# Minibinder variants against a Chloroflexota acyl-CoA thioesterase

The target was an acyl-CoA thioesterase from unclassified Chloroflexota, possibly a single domain of the protein.

Target sequence: MTSTHTYRTADGDLIVETRFRVRFHETDMMGVVHHAAYLTWFEEGRSAFTRAIGYPYARMEKEGVSLAVAEVRARYHRPARYDEEVVVATRLTALLSRGMSFAYEVRRAADGVLLVSGDTKHISVDGQGGARRFPETMRSELEARIKAL

Starting binder: DLNETAYFVYFRQDAYPGGQNSPEAAKKAIARILARYGEKAEDYEVLPVDLKGRNLFLAQKKKQ

Here is the predicted structure of the unmutated complex.
């Protein structure tokens, strides 16, 4: 079960947190979360971010834009383990003519310890996976919604 | 304390622009990313990973 919480930092950054318990299938035999499993958590976080601003990924797709992951960087400080509760804090770091970027922090809920940090860069593509410019009207609407929160 | 950094690039990007449609192309893309972050590709091992049916390459620093 995943819950969300949205807030703005003192520096003006909009943060969307997703909170959940680590699932069994995300871990190895020792109960340690696989390095690549965090990418799924990042995806869940950015989906929650776009949902929180009222412009969910599903709406972007209906309007002919998909966001393809171009690259991911993850820095592993401490492992997450099966059945721990984690909070993934997601923020938008760039909104450009050809895509967007996000940053993530994964913390253990019980003590606030930073487990994993990362960032993703996305390019805008059409329904066939071909590159396309991020539409100006969509970008302006996203900016306005982020500012209004 | 791990202090490891990992980089991922999606393989079979025929559904995505950028053209990593072979393991060789994906490894080259990882090398470009590493160079952008000031990392040497020789310090990294590159492994294929399957994530929910999406193929990607993981680059992580060699342990020595």
């Amino acid at each position: 079960m995943t819950s969300t919480h949205t807030y703005r930092t003192a520096d003006g950054d909009l943060i969307v947190e997703t909170r959940f318990r680590v699932r069994f299938h995300e871990t190895d035999m020792m109960g340690v979360v696989h390095h690549a499993a965090y990418l799924t958590w990042f995806e869940e976080g950015r989906s929650a971010f776009t949902r929180a601003i009222g412009y969910p990924y599903a709406r972007m797709e209906k309007e002919g834009v998909s966001l393809a992951v171009a690259e991911v960087r993850a820095r592993y400080h401490r492992p997450a383990r099966y059945d721990e509760e984690v909070v993934v804090a997601t923020r938008l770091t760039a909104l450009l003519s050809r895509g967007m970027s996000f940053a993530y922090e994964v913390r253990r809920a019980a003590d606030g310890v930073l487990l994993v940090s990362g960032d993703t860069k996305h390019i805008s593509v059409d329904g066939q996976g071909g590159a396309r410019r991020f539409p100006e009207t969509m970008r302006s609407e996203l900016e306005a919604r982020i500012k209004a929160l | 304390d791990l202090n490891e950094t990992a980089y991922f690039v999606y393989f079979r990007q025929d559904a995505y622009p950028g053209g990593q449609n072979s393991p060789e192309a994906a490894k080259k893309a990882i090398a470009r990313i590493l160079a952008r972050y000031g990392e040497k590709a020789e310090d990294y091992e590159v492994l294929p990973v399957d994530l929910k049916g999406r193929n990607l390459f993981l680059a992580q620093k060699k342990k020595q």

All structures and outcomes below were computed from a structural model and have not been verified by measurement.

## 1. N3M and L51T

With N3M and L51T in place, predicted binding was weaker than for the starting design, which remained the incumbent. N3, in the binder's first strand, had formed a backbone hydrogen bond with target Y76, while L51, in the second strand, had rested against target L39. The variant could not be placed reliably. The shorter, more polar threonine may have covered L39 poorly, but neither mutation was tested alone.

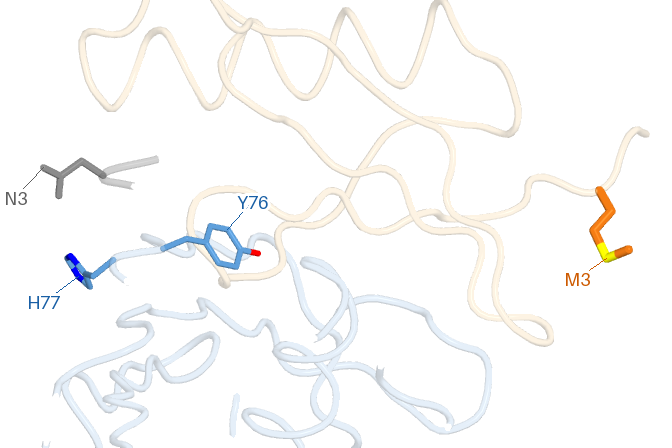
N3M near target Y76 and H77, overlaid on the earlier pose, with the old side chain gray, the new one orange and target residues blue. In every panel, a dashed line is a polar contact in that particular model; the text counts only contacts that most of the models share.

## 2. F8Y and P17V

Under the F8Y and P17V variant, interaction with the target was predicted to be strongly disfavoured. Binder F8 had packed against target A36, L39 and V72 and paired with the V72 backbone, whereas loop residue P17 had no stable contact. The binding mode became uncertain, leaving it unclear whether the added hydroxyl, the loss of proline's rigidity or their combination was responsible.

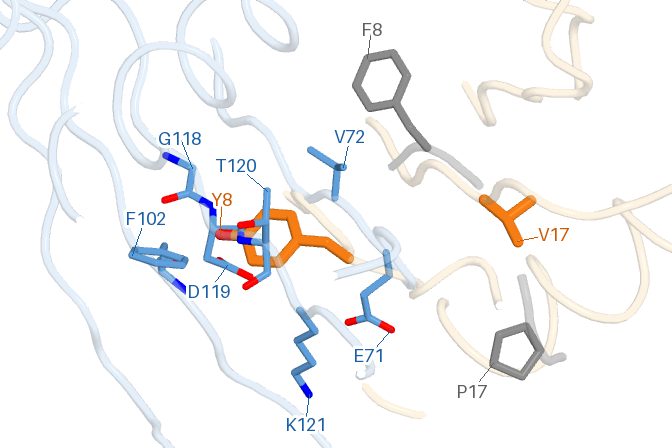
F8Y and P17V overlaid on the earlier pose, with target residues including E71, V72 and D119.

## 3. Y7M

The predicted effect of Y7M on binding was a loss. Y7, in the binder's first strand, had lain against target R73, and the methionine variant had no dependable pose. An aromatic ring offers arginine a flat, electron-rich face, which a flexible methionine probably could not replace.

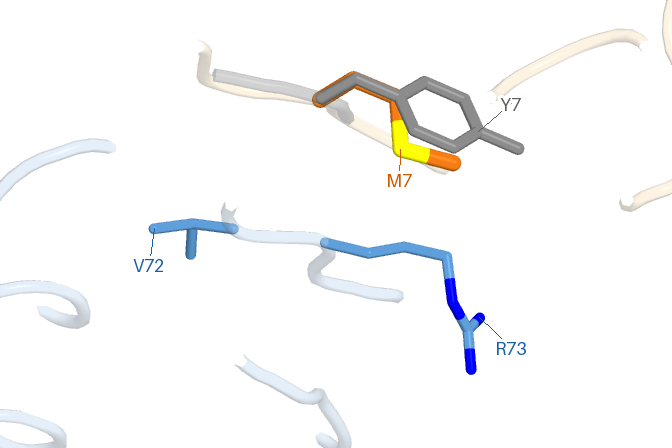
Y7M with target V72 and R73.

## 4. F8L and A15G

Predicted affinity went down with F8L and A15G. Binder F8 had occupied the nonpolar patch at target A36, L39 and V72, while loop residue A15 had no lasting contact. The model did not settle on an interface. Leucine may have underfilled the patch, or glycine may have loosened the loop.

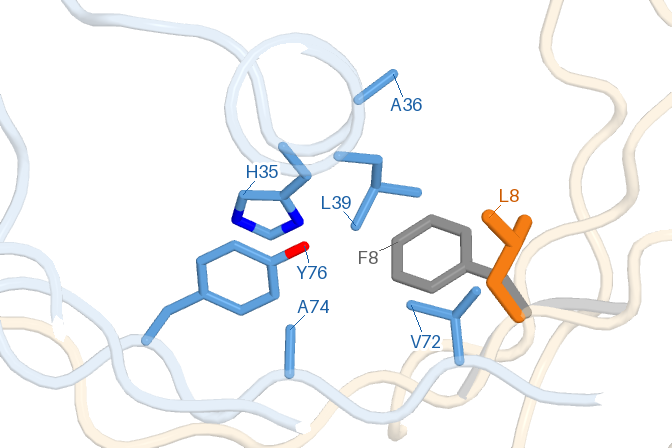
F8L with target H35, A36, L39, V72 and Y76.

## 5. Y16W, P17W, Y37K and L56Y

Bearing Y16W, P17W, Y37K and L56Y, the binder was predicted to bind far less strongly. Its loop residues Y16 and P17 had not engaged the target consistently, and L56, in the third strand, had only grazed target L39. Helix residue Y37 had hydrogen-bonded to target E71 and packed against R73. No trustworthy complex emerged. Lysine would put a positive charge near R73, although the three enlarged side chains could equally have contributed.

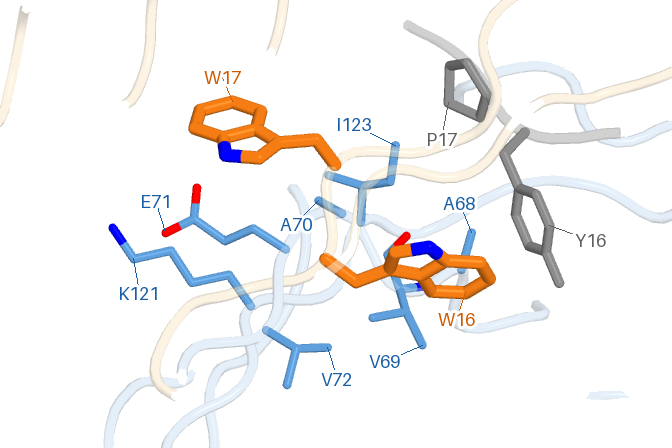
P17W and Y16W overlaid on the earlier pose, with target residues including A68, V69 and I123.

## 6. I33R

With I33R in place, modelled binding was weaker than for the incumbent. I33, on the binder's helix, had packed against target E71. Arginine could in principle pair with that glutamate, yet the variant's position was poorly defined. Binder R36 already formed a salt bridge to E71, so another long cation may have added little while sacrificing compact hydrophobic packing.

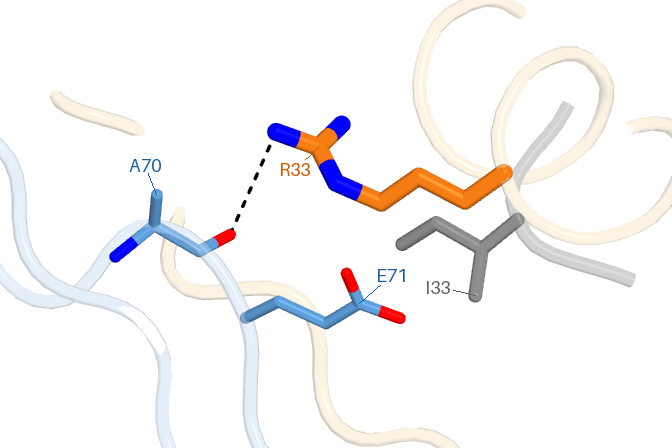
I33R with target A70 and E71.

## 7. D1E and R36Q

The model disfavoured interaction with the target for D1E and R36Q. The binder's N-terminal D1 had formed a salt bridge with target R78. Helix residue R36 had formed another with target E71, while lying near the like-charged K121. The variant's docking was unresolved. Since glutamate preserved the first charge and glutamine removed the second, the E71 salt bridge was a plausible, unproven source of the loss.

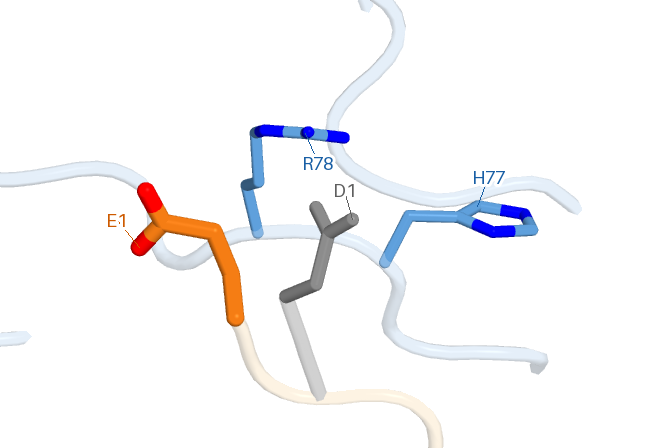
D1E with target H77 and R78.

## 8. T5L and Y16G

The prediction for T5L and Y16G was essentially no change in binding, and the incumbent was kept. Binder strand residue T5 had packed against target R73, whereas L5 merely brushed target A74 and R75. Binder L2 also lost its packing against target Y76. Neither tyrosine nor glycine at loop position 16 made a persistent contact. Both positions appeared tolerant in this background, unless opposing effects cancelled.

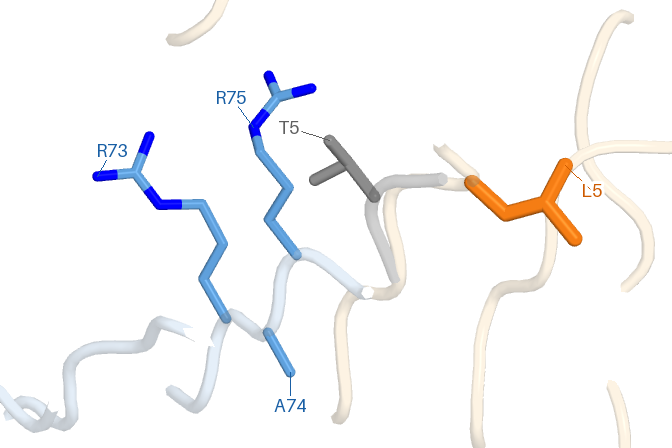
T5L with target R73, A74 and R75.

## 9. A6Y and A15L

Predicted affinity fell sharply with A6Y and A15L. Binder strand residue A6 had paired with the backbone of target A74 and packed against Y76, while A15 had no regular partner. The variant could not be positioned with confidence. A tyrosine ring may have been too bulky beside Y76, though the loop mutation could also have been responsible.

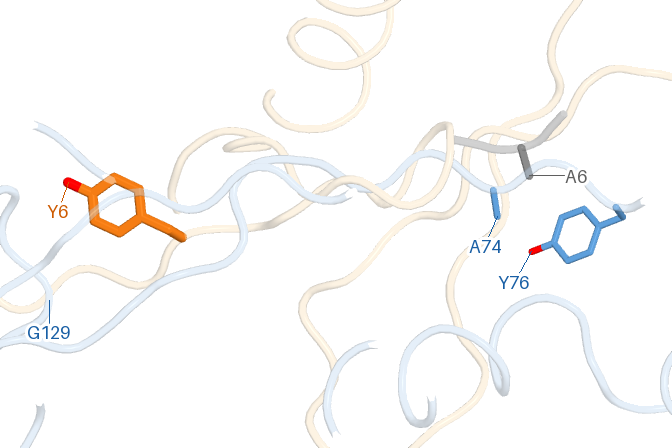
A6Y overlaid on the earlier pose, with target A74, Y76 and G129.

## 10. D14K

Bearing D14K, the binder was expected to bind much less strongly. D14 sat in a binder loop without a stable target contact, and the variant yielded no reliable complex. The contacts did not explain this result; the charge reversal may have disturbed the loop or the binder's overall electrostatics.

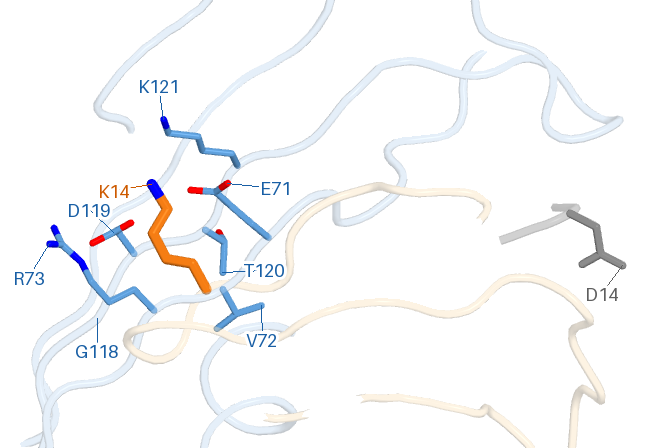
D14K overlaid on the earlier pose, with target residues including E71, R73, D119 and K121.

## 11. L2F, E4L, Y7S and F8D

With L2F, E4L, Y7S and F8D in place, computed binding was far weaker than for the incumbent. Binder L2 had packed against target Y76 and P79, E4 against Y76, Y7 against R73, and F8 against A36, L39 and V72. L2, E4 and F8 had also supplied backbone hydrogen bonds. No well-defined interface remained. Removing two aromatic rings and directing a charge toward a nonpolar patch were likely costly, but the individual effects were inseparable.

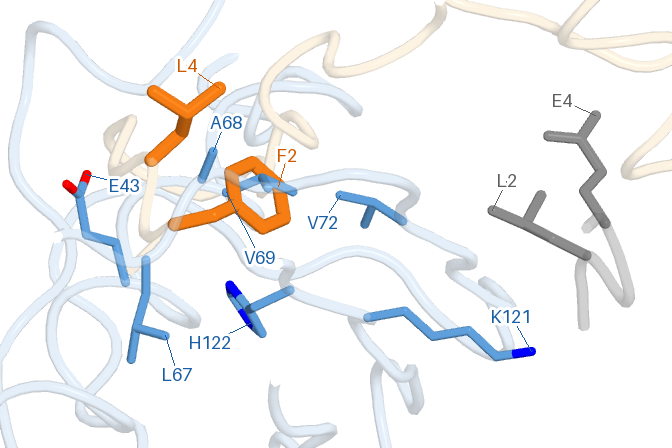
L2F and E4L overlaid on the earlier pose, with target residues including E43, V69 and V72.

## 12. A6I and L51Y

Under the A6I and L51Y variant, interaction with the target was predicted to be favoured, and both mutations passed into a new incumbent. Binder I6 kept alanine's backbone bond to target A74 and its packing against Y76, and additionally reached H35. Binder Y51 exchanged leucine's contact with target L39 for packing against H34, A36 and A37, while binder F8 lost contact with A36. The larger side chains probably covered the start of this target helix better, although neither could be credited alone.

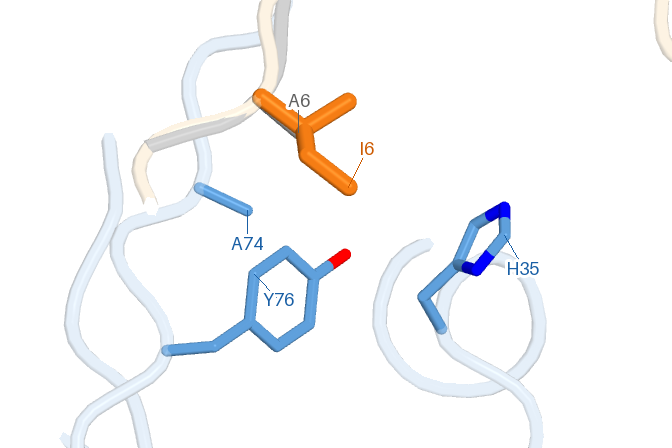
A6I with target H35, A74 and Y76.

## 13. F8Y

The predicted effect of F8Y on binding was a large gain, and this variant became the incumbent. Binder Y8 retained phenylalanine's packing against target L39 and V72 and its backbone bond to V72. It added hydrogen bonds to target H35 and Y76, together with packing against H35. Binder V49 also came to rest on H35, while I6 lost that contact.

The hydroxyl apparently satisfied polar partners at the edge of an otherwise hydrophobic site. The same mutation had fared very poorly in variant 2, so either P17V had caused that loss or tyrosine needed the I6 and Y51 background.

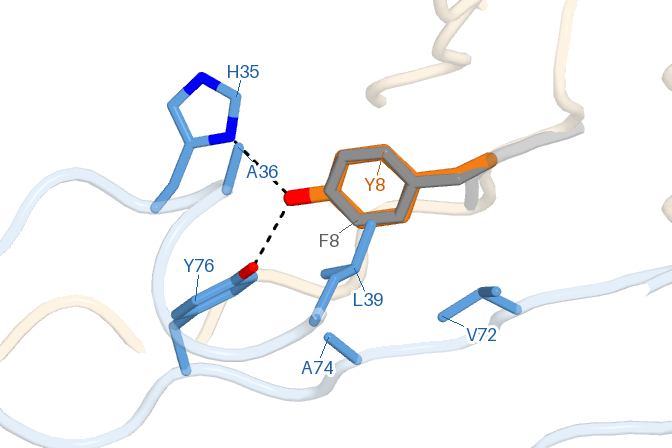
F8Y with target H35, L39, V72 and Y76.

## 14. L2N, G18A, K52M and L58Q

Predicted affinity dropped steeply with L2N, G18A, K52M and L58Q. Binder L2 had packed against target Y76 and paired with the H77 backbone, and loop residue K52 had hydrogen-bonded to the backbone of target H25. Binder G18 and L58 had made only glancing contacts with target A68 and H35, respectively. The variant's placement was uncertain. Replacing two leucines with polar residues or removing the lysine amine could each have mattered.

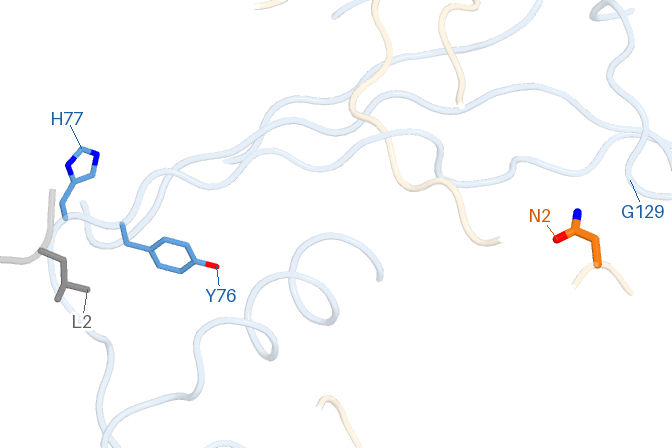
L2N overlaid on the earlier pose, with target Y76, H77 and G129.

## 15. Y10D, G18A, Q20M and V49L

Bearing Y10D, G18A, Q20M and V49L, the binder was predicted to bind more strongly, and all four mutations were carried forward. At the end of the binder's first strand, Y10 had packed against target V69, whereas D10 formed a backbone hydrogen bond with target A70. Binder F11 now packed against V69, and binder R12 both packed and backbone-paired with target A68.

The other substituted residues touched little. Binder A18 lost glycine's marginal contact with target A68, M20 newly skimmed target Q128 and G129, and L49 traded valine's packing on target H35 for light contact with H34, H35 and A36. Hydrogen bonds from binder N3 to target H77 and from binder Y37 to target E71 disappeared. Longer strand pairing plausibly outweighed these losses, but no single mutation was shown to cause it.

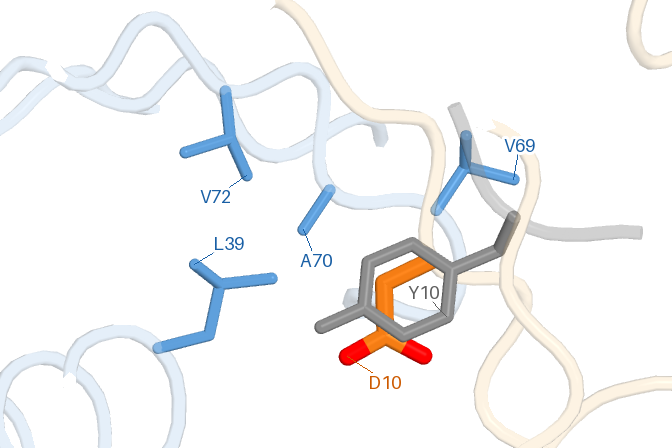
Y10D with target V69, A70 and V72.

## 16. D10N and Y51L

With D10N and Y51L in place, predicted binding was far weaker than for the incumbent, which was retained. Binder N10 kept the backbone bond to target A70 and added a hydrogen bond to the V69 backbone. Binder L51 packed against target L39 in place of tyrosine's H34, A36 and A37. The binder shifted, and although its L49 gained packing on target H35, its F11 and Y16 left target V69 and its R12 lost the backbone bond to target A68. Either mutation may have unsettled the extended pairing.

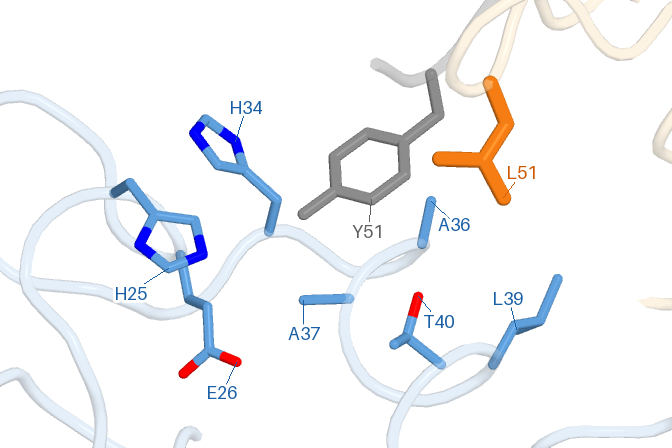
Y51L with target H34, A36, A37 and L39.

## Final design and the target's preferences

The best design was variant 15, which carried A6I, F8Y, Y10D, G18A, Q20M, V49L and L51Y. It had a confidently modelled interface and was predicted to bind far better than the starting design.

Final binder: DLNETIYYVDFRQDAYPAGMNSPEAAKKAIARILARYGEKAEDYEVLPLDYKGRNLFLAQKKKQ

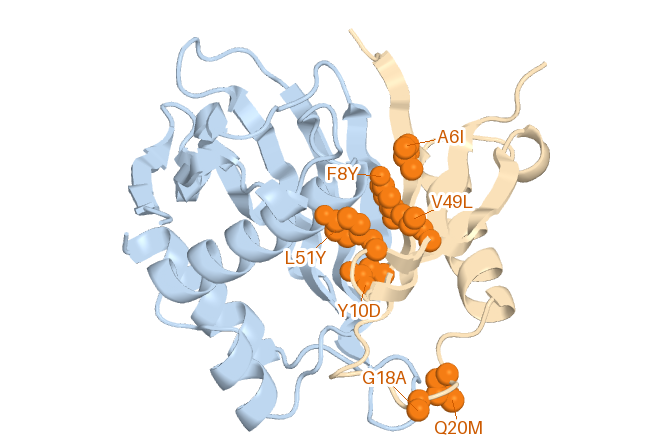
The final complex, with the target pale blue, the binder pale orange and side chains differing from the start as orange spheres.

The predictions favoured a binder strand paired along the target's backbone from A68 to H77. The best-supported side chain was tyrosine at binder position 8, packing against target L39 and V72 while hydrogen-bonding to H35 and Y76. An aromatic at position 7 suited target R73, and a compact hydrophobic residue at position 33 suited packing against target E71.

Grouped mutations also supported isoleucine at binder position 6 beside target Y76, tyrosine at 51 over target H34, A36 and A37, and aspartate at 10 within the extended strand pairing. Around this core, the preferred design had binder L2, F11 and Y16 on nonpolar surfaces, and salt bridges from binder D1 to target R78, binder R32 and R36 to target E71, and binder R54 to target E43.

The predictions argued directly against methionine at binder position 7, arginine at 33 and lysine at 14. Less directly, they argued against a large ring at 6, leucine or aspartate at 8, a smaller residue at 51, and removal of the charge at 36.